# Designing a minibinder for a bacterial 4Fe-4S ferredoxin-type domain-containing protein

Target sequence: MNKKQKKALKESIKHWERMLKPENWQGRESPLGVHCLCCMTFVFCEGCPIQQYTEKTDCYGTPYYDAEEAWAVKDKAIFNKHGKKMVKLMKKILKEDY

Starting binder sequence: QSFREAVEDERKFYPSAVDYILDHIDEIRDFVLRNAPSARDINDLLRRVYDLLRDDLGVEELEAIEIIFTLRRVLHRLQ

In silico complex, binder last:
């Protein structure tokens, strides 16, 4: 990963970690793309570290859509379940640093 | 599920983008349908829609990005 990709991924990890804190549940940040530096840096997924790792666009093959739906229906427990998996995936991608 | 219905389902996420898409629904839907067969993938299609919004419709960058994120969700739902 280049410097731009690492920065975007690190900030996305922090973003998801903030959302998982109980005091931040449905606060200023949501799982939506406008709150995610990976999505704002790679609007069309070209160069997105998550897309490069999963070999799928639009966050297919990740817990993103399950977490997003749980957030939309205000299910904190299910959001936390899939959000933790999202953080785990992104930290794995960062550690492997291709 | 129709394109209009799929767009309405996204109102809870991007209300301003949904309002824009619905106000221009014939133009946006027709553009998507015309360009989908030749697009390499969903992101190629969305890039062409972004160019339409920015270059032809005069939509500002942040608003165009929100519309693209909305359409990404809509197209994912209609697959």
């Amino acid at each position: 990963m280049n410097k731009k990709q690492k920065k975007a991924l690190k900030e996305s990890i922090k973003h998801w970690e903030r959302m998982l804190k109980p005091e931040n549940w449905q606060g200023r940040e949501s799982p939506l793309g406008v709150h995610c530096l990976c999505c704002m840096t790679f609007v069309f997924c070209e160069g997105c570290p998550i897309q490069q790792y999963t070999e799928k666009t639009d966050c297919y093959g990740t817990p993103y859509y399950d977490a997003e739906e749980a957030w939309a229906v205000k299910d904190k427990a299910i959001f936390n379940k899939h959000g933790k998996k999202m953080v785990k995936l992104m930290k794995k991608i960062l550690k492997e640093d291709y | 599920q129709s394109f209009r219905e799929a767009v309405e389902d996204e109102r809870k996420f991007y209300p301003s983008a949904v309002d824009y898409i619905l106000d221009h629904i014939d133009e946006i839907r027709d553009f998507v349908l015309r360009n989908a067969p030749s697009a390499r993938d969903i992101n190629d299609l969305l890039r062409r829609v972004y160019d339409l919004l920015r270059d032809d419709l005069g939509v500002e960058e942040l608003e165009a990005i929100e519309i693209i994120f909305t359409l990404r969700r809509v197209l994912h739902r209609l697959q």

All structures and binding effects described here are computed predictions rather than laboratory measurements.

## Trial 1

Is the binder variant K12M/Q79E a gain, a loss or neutral for binding against the reference, the best design so far?

Prediction: Neutral, so the starting design remains the reference. Binder K12, in helix 1, only grazes target A72, and terminal Q79 grazes target Y60. Such marginal contacts may leave little to lose, although the variant cannot be placed reliably on the target.

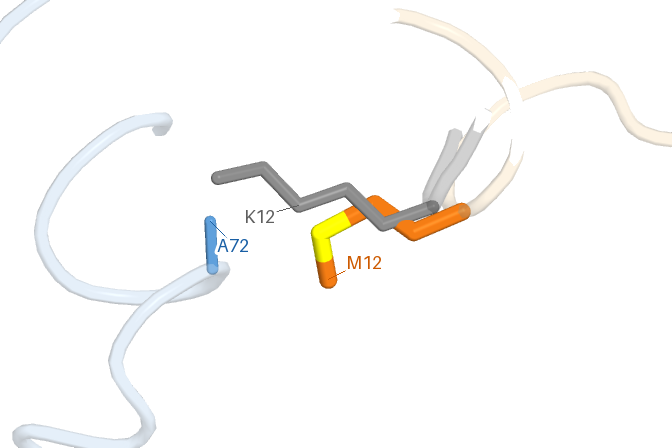
K12M near target A72, with the old side chain gray, the new one orange and target residues blue. These views use one predicted model apiece and draw its polar contacts as dashes; the text counts only contacts that most of the models share.

## Trial 2

Does E66F/R72E make the binder stick better to the target?

Prediction: No, modelled binding is worse. In helix 4, binder E66 brushes target V34, while R72 forms a salt bridge with target D58 and a hydrogen bond to the V43 backbone. The new pose is uncertain, but glutamate at 72 would plausibly repel D58.

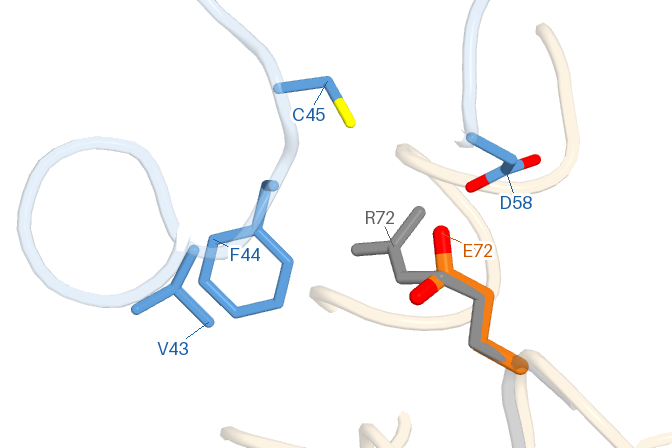
R72E laid onto the earlier design's pose, with target V43, F44, C45 and D58.

## Trial 3

Would K12P/I65A be considered an affinity-maturing change?

Prediction: No, it erodes computed affinity. Binder K12 is peripheral, whereas I65, in helix 4, rests against target M40 and V43. No dependable pose emerges, but alanine may be too small to cover that hydrophobic patch.

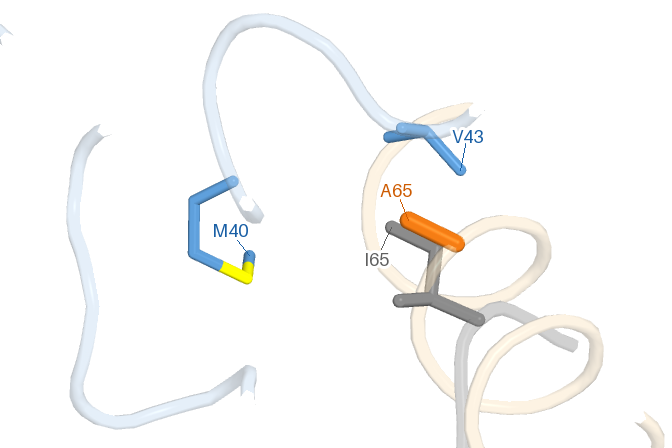
I65A beside target M40 and V43.

## Trial 4

Does N43A/R47K/F69Y/R73Y gain or lose affinity compared with the reference?

Prediction: It loses predicted affinity. Binder N43 and R47, in helix 3, lie against target F44, and R47 pairs with target E46. In helix 4, F69 covers target G33, V34, C39, M40 and V43, while R73 pairs with target E68. Tyrosine cannot keep that last salt bridge, but with four mutations and an unresolved pose, the cause stays open.

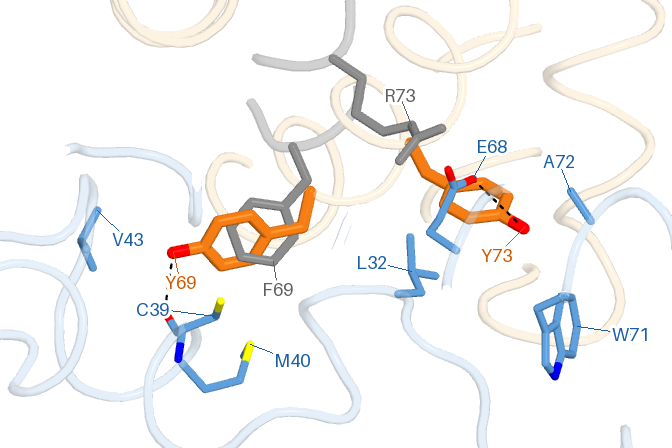
F69Y and R73Y among target L32, C39, M40, V43, E68, W71 and A72.

## Trial 5

How does K12P/E60A affect the thermodynamic favourability of binding?

Prediction: It is essentially unaffected, and the reference stays. Proline gives up the faint touch of binder K12 on target A72, and loop position 60 makes no lasting contact as either residue. Neither original side chain seems essential.

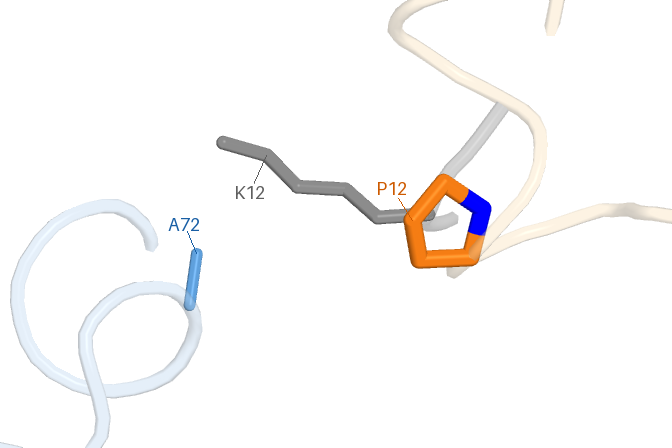
K12P near target A72.

## Trial 6

Is F13L/L46V/R47M/Q79K a gain, a loss or neutral for binding?

Prediction: A modelled loss. Binder F13, in helix 1, sits against target L32 and A72, L46 and R47 flank target F44, and Q79 skims target Y60. The variant's placement is unclear. Smaller side chains at 13 and 46 could loosen packing, and methionine cannot keep the salt bridge to target E46.

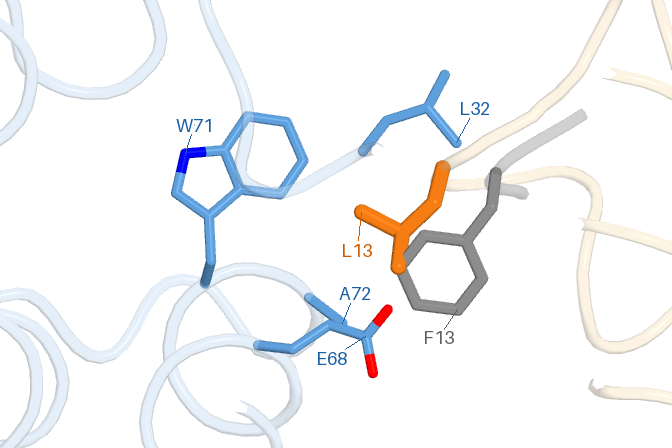
F13L with target L32, E68, W71 and A72.

## Trial 7

Would the binder hold the target more tightly with L62M/F69W?

Prediction: No, binding is expected to weaken. Binder L62, in helix 4, scarcely reaches target M40, while F69 lies at the heart of the interface. Tryptophan may be too bulky beside target G33 and C39, though no trustworthy pose confirms this.

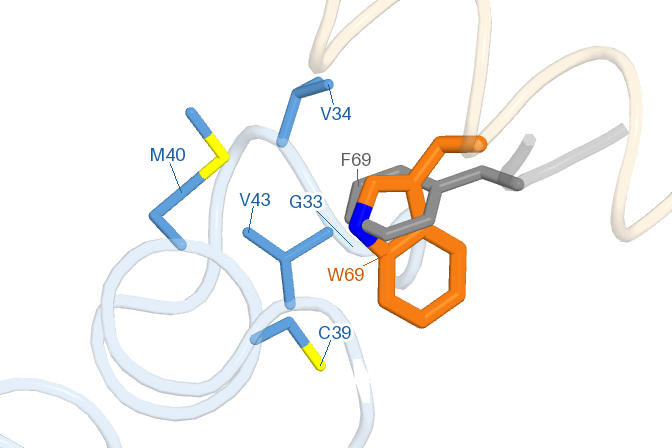
F69W against target G33, V34, C39, M40 and V43.

## Trial 8

Does K12P/R72K count as affinity maturation?

Prediction: Yes, it matures computed affinity and becomes the reference. Binder P12 makes no stable contact. K72 stays positive and, like arginine, pairs with target D58 and hydrogen-bonds to the V43 backbone. The neutral result with K12P in trial 5 hints that lysine matters, but its unchanged contacts do not explain the gain.

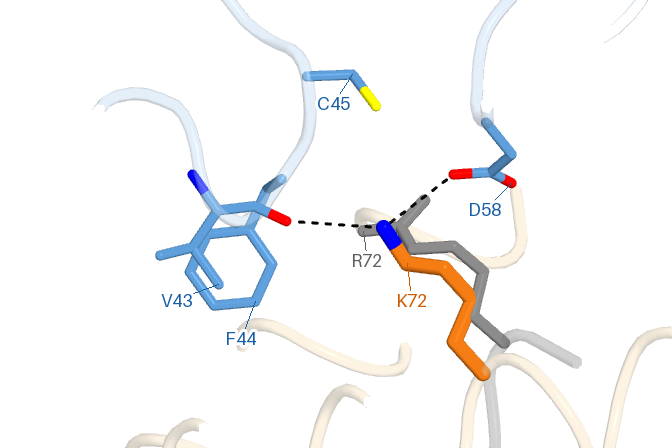
R72K with target V43, F44, C45 and D58.

## Trial 9

Does Y14W/F69H gain or lose affinity relative to the reference?

Prediction: It loses a great deal of modelled affinity. Binder Y14, in the loop after helix 1, leans on target L32 and V34, next to the patch under F69. One ring grows while the other becomes smaller and more polar. Without a credible pose, their effects cannot be separated.

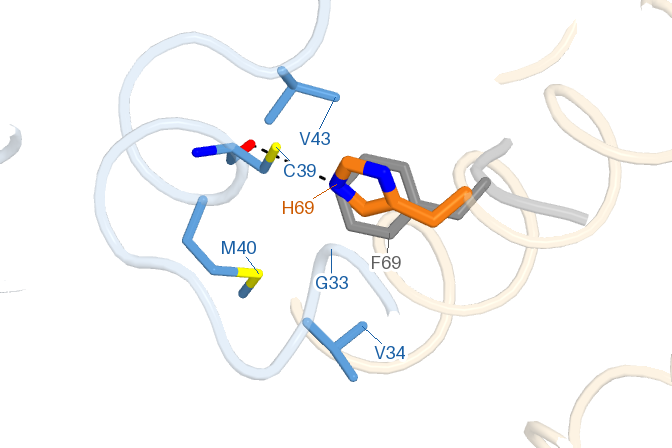
F69H beside target G33, V34, C39, M40 and V43.

## Trial 10

What does E10S/Y14W/E63T/F69H do to the favourability of binding?

Prediction: It goes up sharply, and this variant becomes the reference. The larger ring of binder W14 keeps target L32 and V34 and reaches H35. Binder H69 lets go of target M40 and V43, keeps G33, V34 and C39, and hydrogen-bonds to the C39 backbone, which phenylalanine's ring cannot do. Binder P12 and F13 now meet target W71, and F13 also meets E68.

Only E10S (helix 1) and E63T (helix 4) distinguish this from trial 9, so one or both matter, although neither position contacts the target steadily before or after. Shedding negative charge may ease the approach to a site rich in acidic residues.

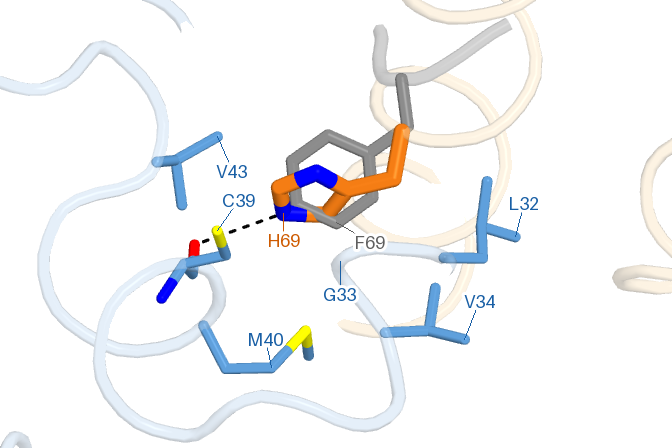
F69H with target L32, G33, V34, C39, M40 and V43.

## Trial 11

Should F13W/N43T/R73I/H76F be labelled a gain, a loss or neutral?

Prediction: A large computed loss. In the reference, binder F13 nestles among target S30, P31, L32, E68, W71 and A72. Binder N43 hydrogen-bonds to target D58, R73 pairs with target E68, and H76, in helix 4, hydrogen-bonds to target D58, Y60 and Y65. The new arrangement is uncertain, but isoleucine and phenylalanine cannot supply those polar links, and tryptophan may crowd its site.

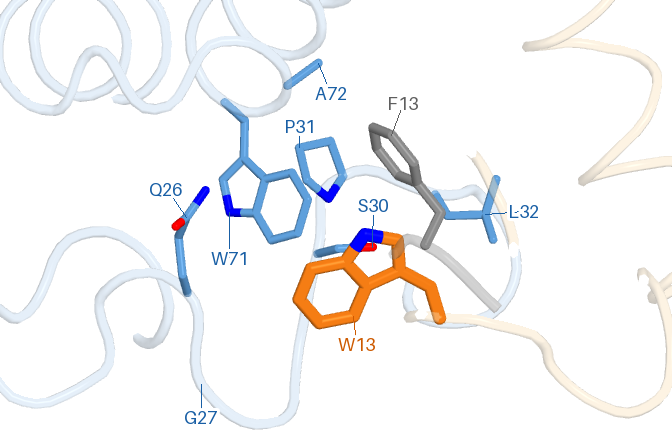
F13W among target Q26, G27, S30, P31, L32, W71 and A72.

## Trial 12

Does E27R/D51T help the binder stick to the target?

Prediction: Yes, predicted binding improves, and both mutations join the reference. Binder positions 27 (helix 2) and 51 (helix 3) make no persistent contact before or after, so contacts offer no explanation. A more positive binder may again suit the acidic site.

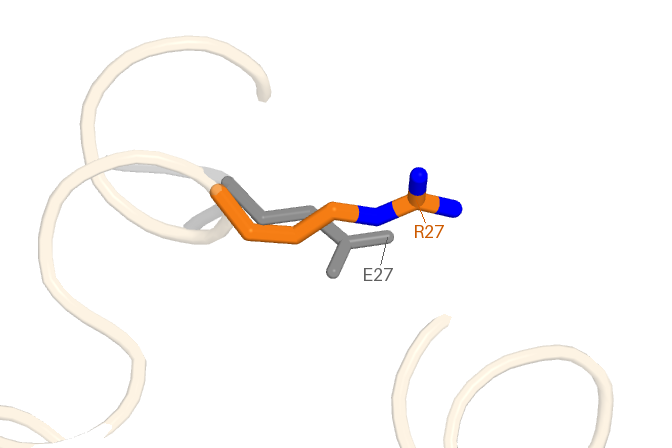
E27R, with no target residue close enough to draw.

## Trial 13

Is E66L/R77Y an affinity-maturing change?

Prediction: No, it severely erodes modelled affinity. Binder L66 touches target V34 as glutamate does, but Y77, in helix 4, loses arginine's salt bridge to target E69 and finds no replacement. Binder P12 also slips off target W71, and F13 off S30 and P31. The lost charge pair is a plausible cause, though not an isolated one.

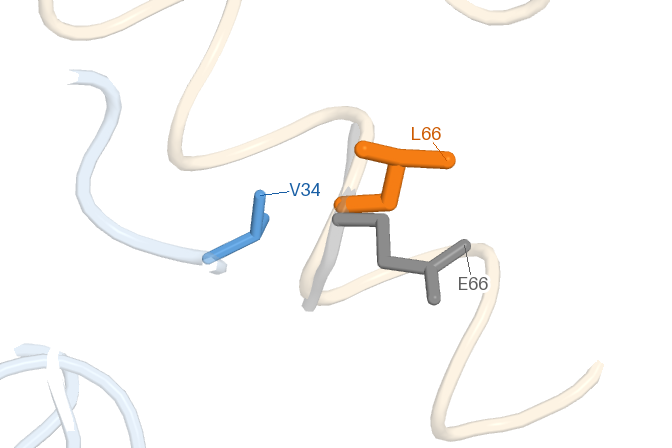
E66L beside target V34.

## Trial 14

Is affinity gained or lost with F13V/R47Q/E66D/R73M?

Prediction: Much of the computed affinity is lost, and no convincing pose emerges. Binder position 13 loses the ring that lies on target L32 and W71, and position 66 shortens beside target V34. Neutral residues at 47 and 73 cannot form salt bridges with target E46 and E68. Any of these could contribute.

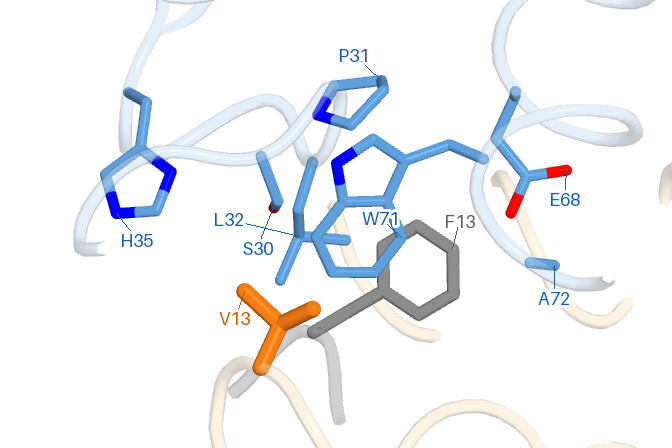
F13V with target S30, P31, L32, H35, E68, W71 and A72.

## Trial 15

How does the favourability of binding respond to N43V/I68W?

Prediction: It drops steeply. Binder N43 and I68 (helix 4) both press against target F44. Valine cannot keep asparagine's hydrogen bond to target D58, and tryptophan may overfill the space by F44. Both explanations are tentative because the pose is unresolved.

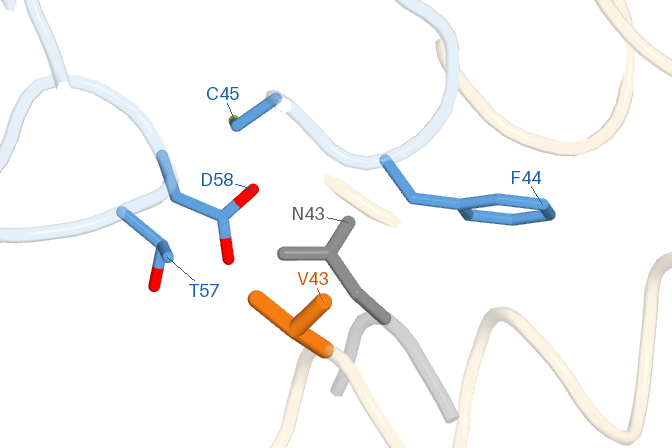
N43V near target F44, C45, T57 and D58.

## Trial 16

Is F13Y/E66H a gain, a loss or neutral for binding?

Prediction: Neutral, so the reference is kept. Binder Y13 adds a hydrogen bond to target E68 but loses P31 and A72, while H66 keeps target V34 and adds M40. Binder R77 gains a salt bridge to target E68, but W14 and R73 lose packing against target L32 and E68, respectively. These shifts may cancel out.

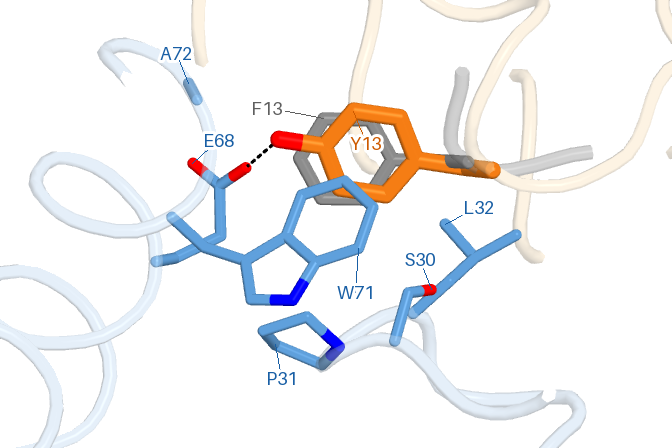
F13Y with target S30, P31, L32, E68, W71 and A72.

## The best design

Final binder sequence: QSFREAVEDSRPFWPSAVDYILDHIDRIRDFVLRNAPSARDINDLLRRVYTLLRDDLGVEELTAIEIIHTLKRVLHRLQ

This design, from trial 12, carries E10S, K12P, Y14W, E27R, D51T, E63T, F69H and R72K. It is predicted to bind far better than the start, with a confidently modelled interface.

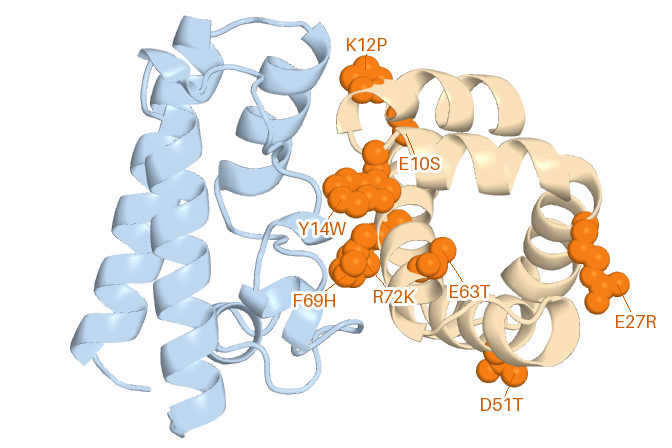
The final complex, target pale blue and binder pale orange, with side chains that differ from the start as orange spheres.

## What this target wants

The predictions favor aromatic residues at binder positions 13 and 14, over target L32, V34 and W71, and hydrophobic packing from binder L46, Y50, I65 and I68 around target M40, V43 and F44. Binder H69 reaches the target C39 backbone, but the W14/H69 pair is favored only alongside E10S and E63T.

They also favor positive side chains at binder 47, 72, 73 and 77, facing target E46, D58, E68 and E69, respectively. Hydrogen-bonding residues suit binder 43 and 76, near target D58, and fewer acidic residues outside the interface appear helpful.

Since every trial combines mutations, the cautions are inferences: avoid removing or reversing those positive charges, shrinking binder 13 or 65, placing tryptophan at 13, 68 or 69, or making 43 or 76 nonpolar.